The target is a DUF86 domain-containing protein from Caulobacter.

Target sequence: MSKTSRDAAARLGDIEKAIQRIRLYPAGLDADGLEASFMAFDAVLMNIQVIGESVSKLPDSLKAVVDPAPPWTQIVAVRNLVSHGYPDVDPDVIWTIVTTRLEDLEVAVDQMSRALATR

Starting binder sequence: SPNPFTPEEQAIADRMIAKLRRERAEVIANGGDPEIIRDIDAVLEFLEHPEKFANPLAKLLLPAL

All structures and binding outcomes here are computed predictions, and none has been measured by experiment.

The first candidate combines N55Y, L60V and A64G, and its predicted binding is weaker than that of the starting design. In the starting binder, Asn55 hydrogen-bonds to the backbone of target Pro68, Leu60 rests against target Ile97 and Leu105, and Ala64 only grazes the target. The candidate has no reliably modelled position on the target, so the loss cannot be traced to any one change.

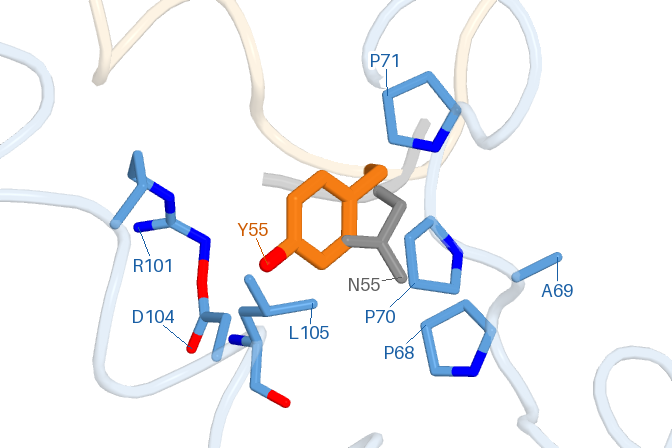
Close-up of N55Y near target Pro68, Ala69, Pro70 and Pro71, with the old side chain in gray, the new one in orange and target residues in blue. Here and below, any dashes link polar atoms that lie close in one sampled model; the text goes by what most predictions agree on, which may be fewer bonds.

Together, D39E, L57Q and K59S are predicted to diminish binding sharply. In the starting design, still the current lead, binder Asp39 hydrogen-bonds to target Asn80, binder Leu57 lies against target Pro70, Asp104 and Leu105, and binder Lys59 sits near the like charge of target Arg101. Making Leu57 polar may cost more than removing that repulsion gains, but the binding geometry is again too uncertain to tell.

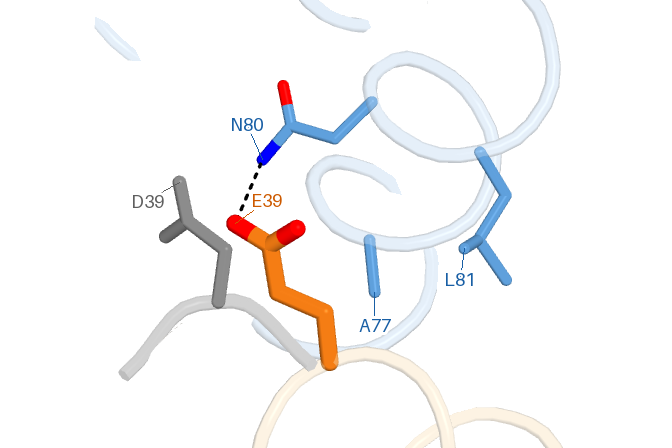
Close-up of D39E beside target Ala77, Asn80 and Leu81.

With N55Y, A58S and P63Y, predicted binding is stronger, and the candidate becomes the current lead. The binder shifts on the target. Its Tyr55 lies against target Pro70 and Pro71, without the hydrogen bond asparagine made. In the third helix, binder position 58 leaves target Pro71, and its new hydroxyl-bearing serine hydrogen-bonds to target Thr100 and Arg101. Binder position 63 moves from target Val93 and Ile97 to Val55 and Ile75. The gain may reflect the new seating as a whole more than any single side chain.

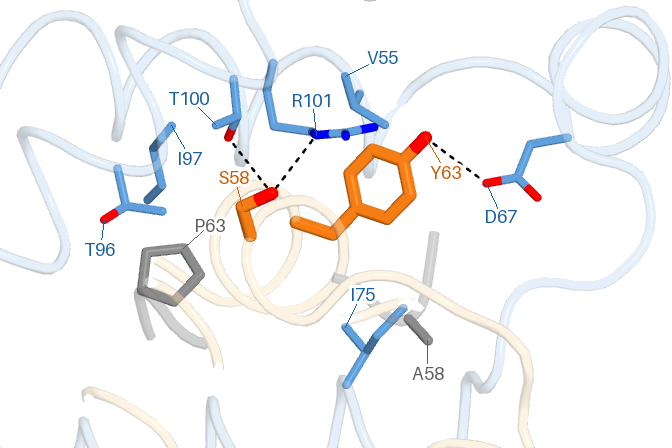
Close-up of P63Y and A58S, with the old binder laid onto the new pose, among target Val55, Ile75, Thr96, Thr100 and Arg101.

Adding E23R, K59F and Y63L is predicted to boost binding, and all three pass into the current lead. Binder Lys59 lay against target Arg101, whereas Phe59 reaches target Pro70, Pro71, Asp104 and Leu105, a largely nonpolar patch suited to an aromatic ring. Binder Leu63 keeps the tyrosine's partners, adds target Trp72 and Leu105, and makes a backbone hydrogen bond to target Arg79. Binder Arg23 only brushes target His84, where glutamate had no lasting contact. Binder Tyr55 also gains a hydrogen bond to the backbone of target Pro68. Better hydrophobic burial is a plausible cause, though the changes are not separated.

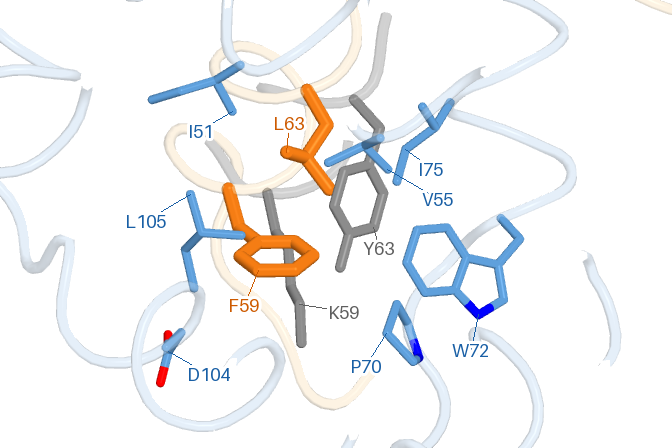
Close-up of Y63L and K59F among target Val55, Pro70, Trp72, Ile75, Asp104 and Leu105.

Y55S alone leaves predicted binding much weaker. Binder Tyr55 spans the target loop from Pro68 to Pro71, hydrogen-bonds to its backbone and reaches target Asp104. Serine retains only Pro70, and the binder shifts, losing the hydrogen bond from its Ser58 to target Thr100. Proline rings make good partners for an aromatic face, and this single change suggests that the tyrosine helps hold the whole binder in place.

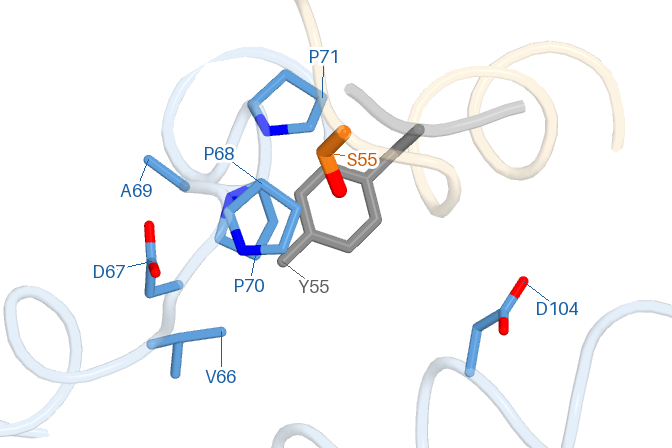
Close-up of Y55S at the target loop from Val66 to Pro71, with Asp104.

The candidate carrying D39T, I40L and A42V has essentially unchanged predicted binding, so the current lead stands. All three lie in the binder's second helix. Thr39 loses the aspartate's hydrogen bond to target Asn80, Leu40 meets target Leu81 as isoleucine did, and Val42 firms up alanine's faint contact with target Thr73, Gln74 and Ala77. Gains and losses may cancel, or this surface may simply be tolerant.

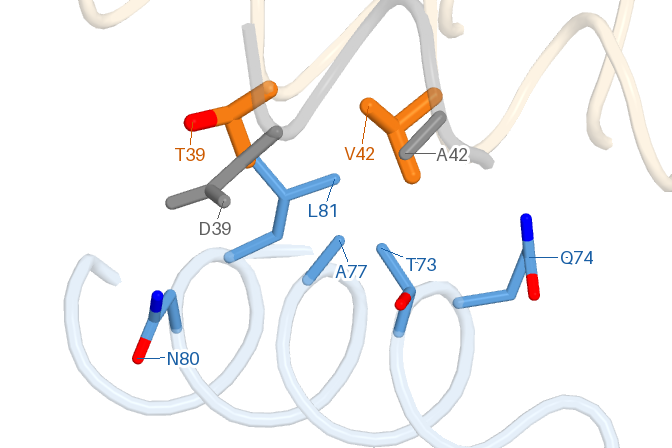
Close-up of D39T and A42V against target Thr73, Gln74, Ala77, Asn80 and Leu81.

On its own, A64G is predicted to boost binding, and it joins the current lead. Binder Ala64 presses against target Ile75 and Val78, while glycine only skims that area. Binder Leu63 also loses its contact with target Trp72 and its hydrogen bond to Arg79. The contacts therefore do not explain the gain, although removing a methyl group might let the end of the helix settle more easily.

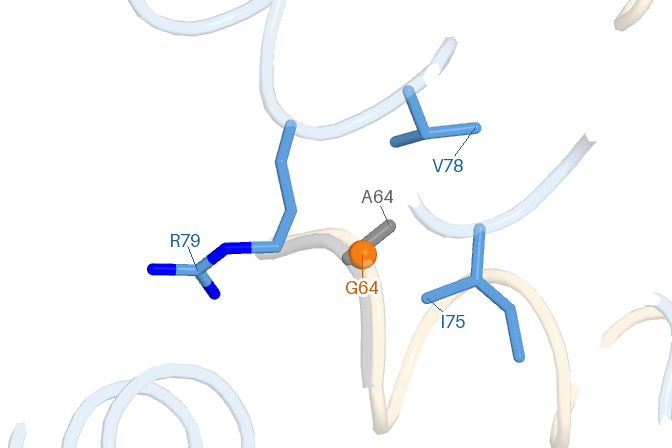
Close-up of A64G beside target Ile75, Val78 and Arg79.

Predicted binding falls steeply with E9D, V43L and Y55W. Binder position 9 is marginal as either acid. Binder Leu43 keeps target Val78 but loses the valine's contact with Ala77. Binder Trp55 preserves the tyrosine's partners and adds a hydrogen bond to the backbone of target Ala69. Little here accounts for so large a loss. One of the bulkier side chains may fit poorly, and an added hydrogen bond is no guarantee of improvement.

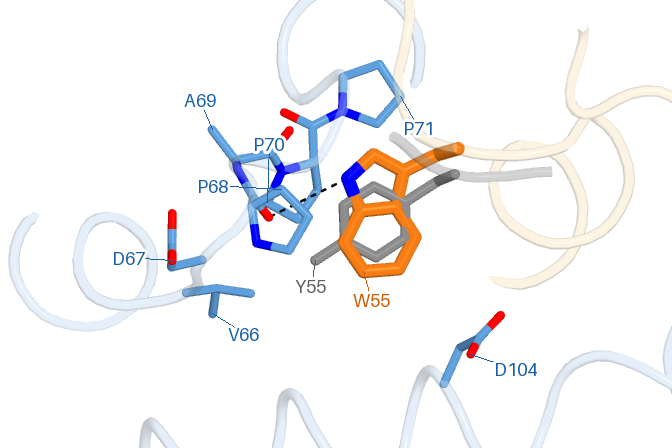
Close-up of Y55W at the target loop from Val66 to Pro71, with Asp104.

Next come F53M, P56R and L60I, which are predicted to diminish binding greatly. Binder Phe53 rests on target Pro71 and Gln74, but methionine hardly reaches Gln74. Binder Ile60 keeps target Ile75, trading the leucine's Gln74 and Val78 for Pro71, and binder Phe59 slips off Pro71. Binder Arg56 forms a salt bridge with target Glu103, which the proline could not. That bond apparently cannot offset the disturbed packing, or perhaps the lost rigidity of the binder's loop.

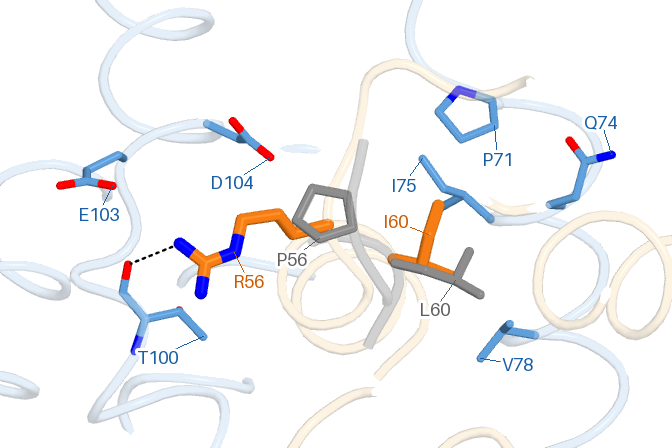
Close-up of L60I and P56R with target Pro71, Gln74, Ile75, Val78, Thr100, Glu103 and Asp104.

R23K makes no appreciable difference to predicted binding, and the current lead keeps arginine. In this design, binder Arg23 lies against target Tyr86, and lysine does the same. Both offer a long, positively charged side chain to the ring, so the guanidinium group itself appears dispensable.

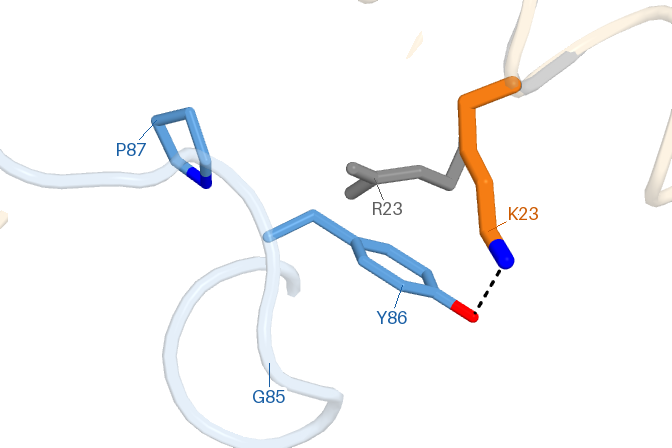
Close-up of R23K beside target Gly85, Tyr86 and Pro87.

With I36F, predicted binding stays about level, and the change is not retained. Binder Ile36 touches target His84 and Tyr86, while phenylalanine keeps only His84. Binder Leu63 regains its backbone hydrogen bond to target Arg79. The larger ring seems to be accommodated without offering any advantage.

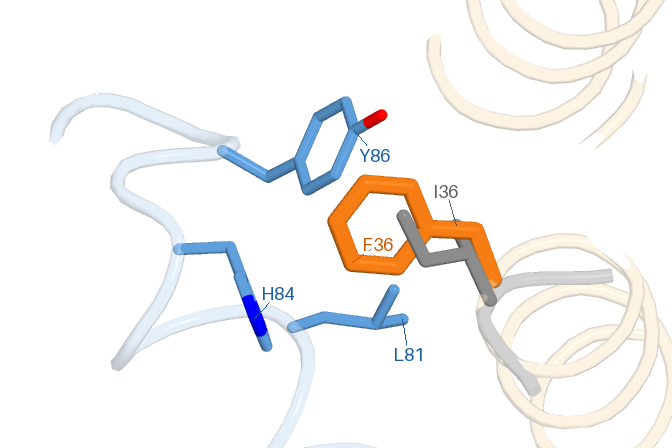
Close-up of I36F near target Leu81, His84 and Tyr86.

The combination of R15K, D39L and Y55L gives far weaker predicted binding. Binder Arg15 forms salt bridges with target Asp90 and Asp92, but lysine holds only Asp92. Binder Leu39 keeps the aspartate's neighbors without hydrogen-bonding to target Asn80. Binder Leu55 touches target Pro68 and Pro70, giving up the tyrosine's hydrogen bond and wider reach. Since D39T lost the Asn80 bond in a candidate that held level, positions 15 and 55 are the likelier sources of the drop.

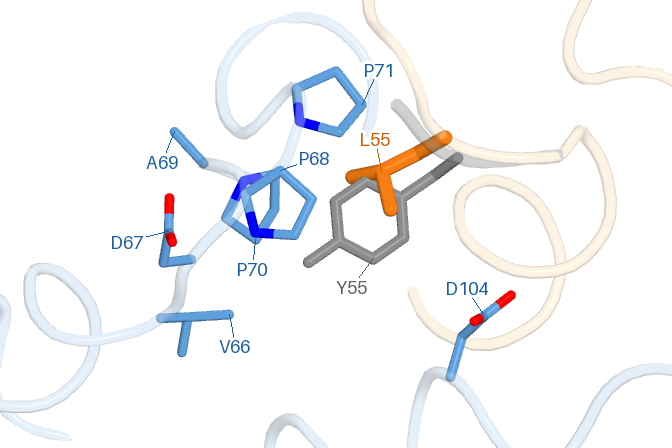
Close-up of Y55L at the target loop from Val66 to Pro71, with Asp104.

Changing the binder's first helix through E9R, R15M and R23M is predicted to diminish binding substantially. Binder Arg9 meets target Thr96 more firmly than glutamate did, and binder Met23 still lies against target Tyr86. Binder Met15 touches target Asp90 but, being uncharged, cannot replace the arginine's salt bridges. Elsewhere, binder Phe46 loses target Pro71 and Gln74. The missing charge at position 15 is a reasonable suspect, though it is not tested alone.

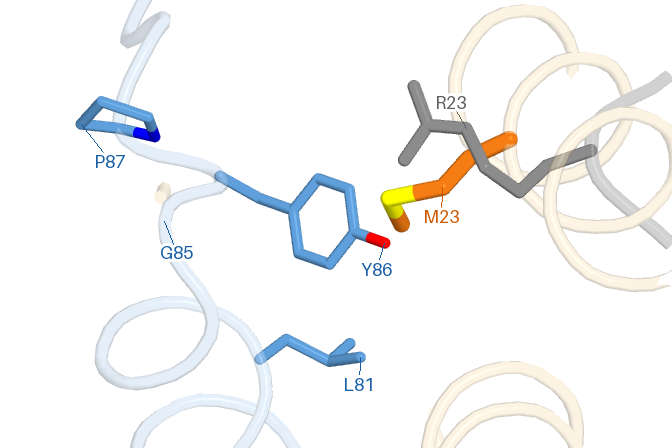
Close-up of R23M among target Leu81, Gly85, Tyr86 and Pro87.

Predicted binding is much the same after K19R, which leaves the current lead in place. Binder Lys19 only just reaches target Asp88, whereas arginine forms a salt bridge with target Asp90. That aspartate is already paired with binder Arg15 in the current lead, which may be why another positive partner adds little.

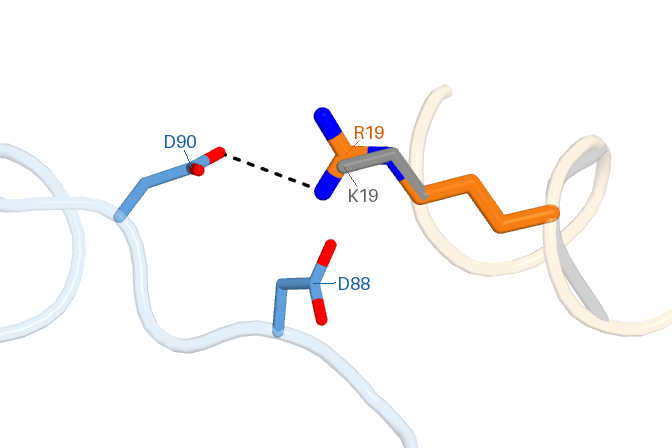
Close-up of K19R near target Asp88 and Asp90.

R23V, F53N and L62F together are predicted to diminish binding. Binder Val23 keeps the contact with target Tyr86. Binder Phe62 occupies the leucine's hydrophobic site among target Ile48, Ile97, Leu102 and Leu105, and also reaches Ile22. Binder Asn53, however, has no persistent partner where phenylalanine covered target Pro71 and Gln74. Losing that ring is a plausible cause, as with F53M, although crowding at position 62 cannot be excluded.

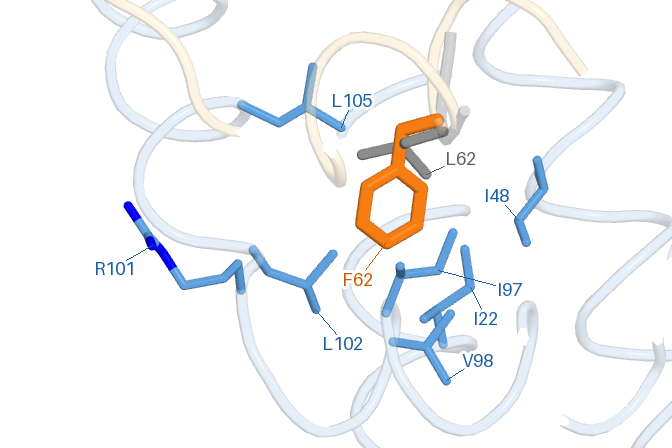
Close-up of L62F among target Ile22, Ile48, Ile97, Leu102 and Leu105.

For E9K, L20F and Y55K, predicted binding is far weaker. Binder Glu9 and Leu20 make only glancing contacts in the current lead, near target Thr96 and Leu81 respectively, while binder Tyr55 covers the target's proline-rich loop. The candidate cannot be placed dependably, so its new contacts are unknown. A flexible, charged lysine is probably a poor substitute for the ring, in keeping with the Y55S result.

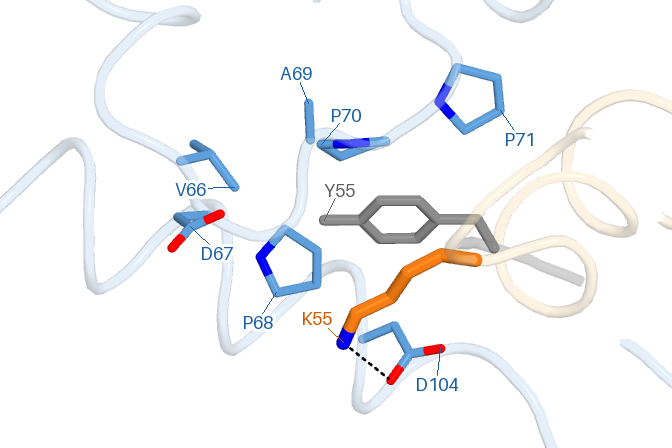
Close-up of Y55K at the target loop from Val66 to Pro71, with Asp104.

Introducing L60V, L63P and G64A weakens predicted binding. Binder Val60 keeps target Gln74 and Ile75 but exchanges Val78 for Pro71. Binder Pro63 gains target Val55 and a backbone hydrogen bond to Arg79, while losing the leucine's contact with Leu105. Binder Ala64 sits more firmly against the target than glycine did, yet it reverses a change that helped on its own. That reversal may contribute, along with proline's tendency to disturb a helix.

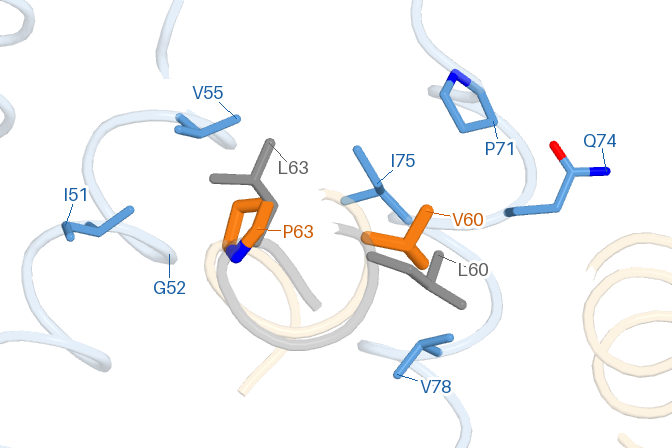
Close-up of L63P and L60V among target Val55, Pro71, Gln74, Ile75 and Val78.

The best design overall is the lead established by A64G. It differs from the start by E23R, N55Y, A58S, K59F, P63L and A64G, and has a confidently modelled interface with far stronger predicted binding.

Final binder sequence: SPNPFTPEEQAIADRMIAKLRRRRAEVIANGGDPEIIRDIDAVLEFLEHPEKFAYPLSFLLLLGL

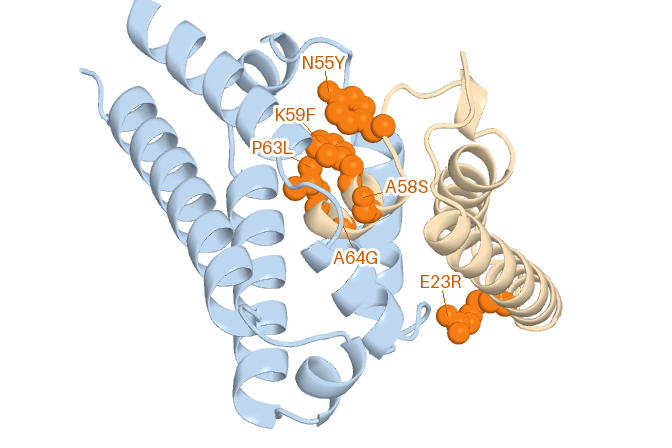
The whole final complex, with the target in pale blue, the binder in pale orange and the side chains that differ from the start as orange spheres.

For this target, the predictions favor aromatic side chains against the loop from Pro68 to Pro71. The clearest case is binder Tyr55, which combines ring contact with a hydrogen bond to the target backbone. Serine alone costs a great deal there, and candidates carrying leucine, lysine or tryptophan also fare badly, though alongside other changes. Binder Phe53 and Phe59 meet the same loop, with support that comes only from combined changes.

The predictions also favor leucines at binder positions 60, 62 and 63, facing the hydrophobic surface formed by target Ile48, Ile75, Val78, Ile97, Leu102 and Leu105, followed by glycine rather than alanine at 64. Among the polar contacts, the favored design has binder Ser58 hydrogen-bonded to target Thr100 and binder Arg15 paired with target Asp90 and Asp92, though neither is tested alone. Binder positions 19, 23 and 36 tolerate the single substitutions tried, and 39, 40 and 42 tolerate a modest joint change.

The changes to avoid, on these predictions, are those that strip rings from the proline-rich loop, and probably those that shorten or neutralize Arg15 or put a β-branched residue at binder position 60. An extra salt bridge or hydrogen bond does not by itself promise stronger predicted binding.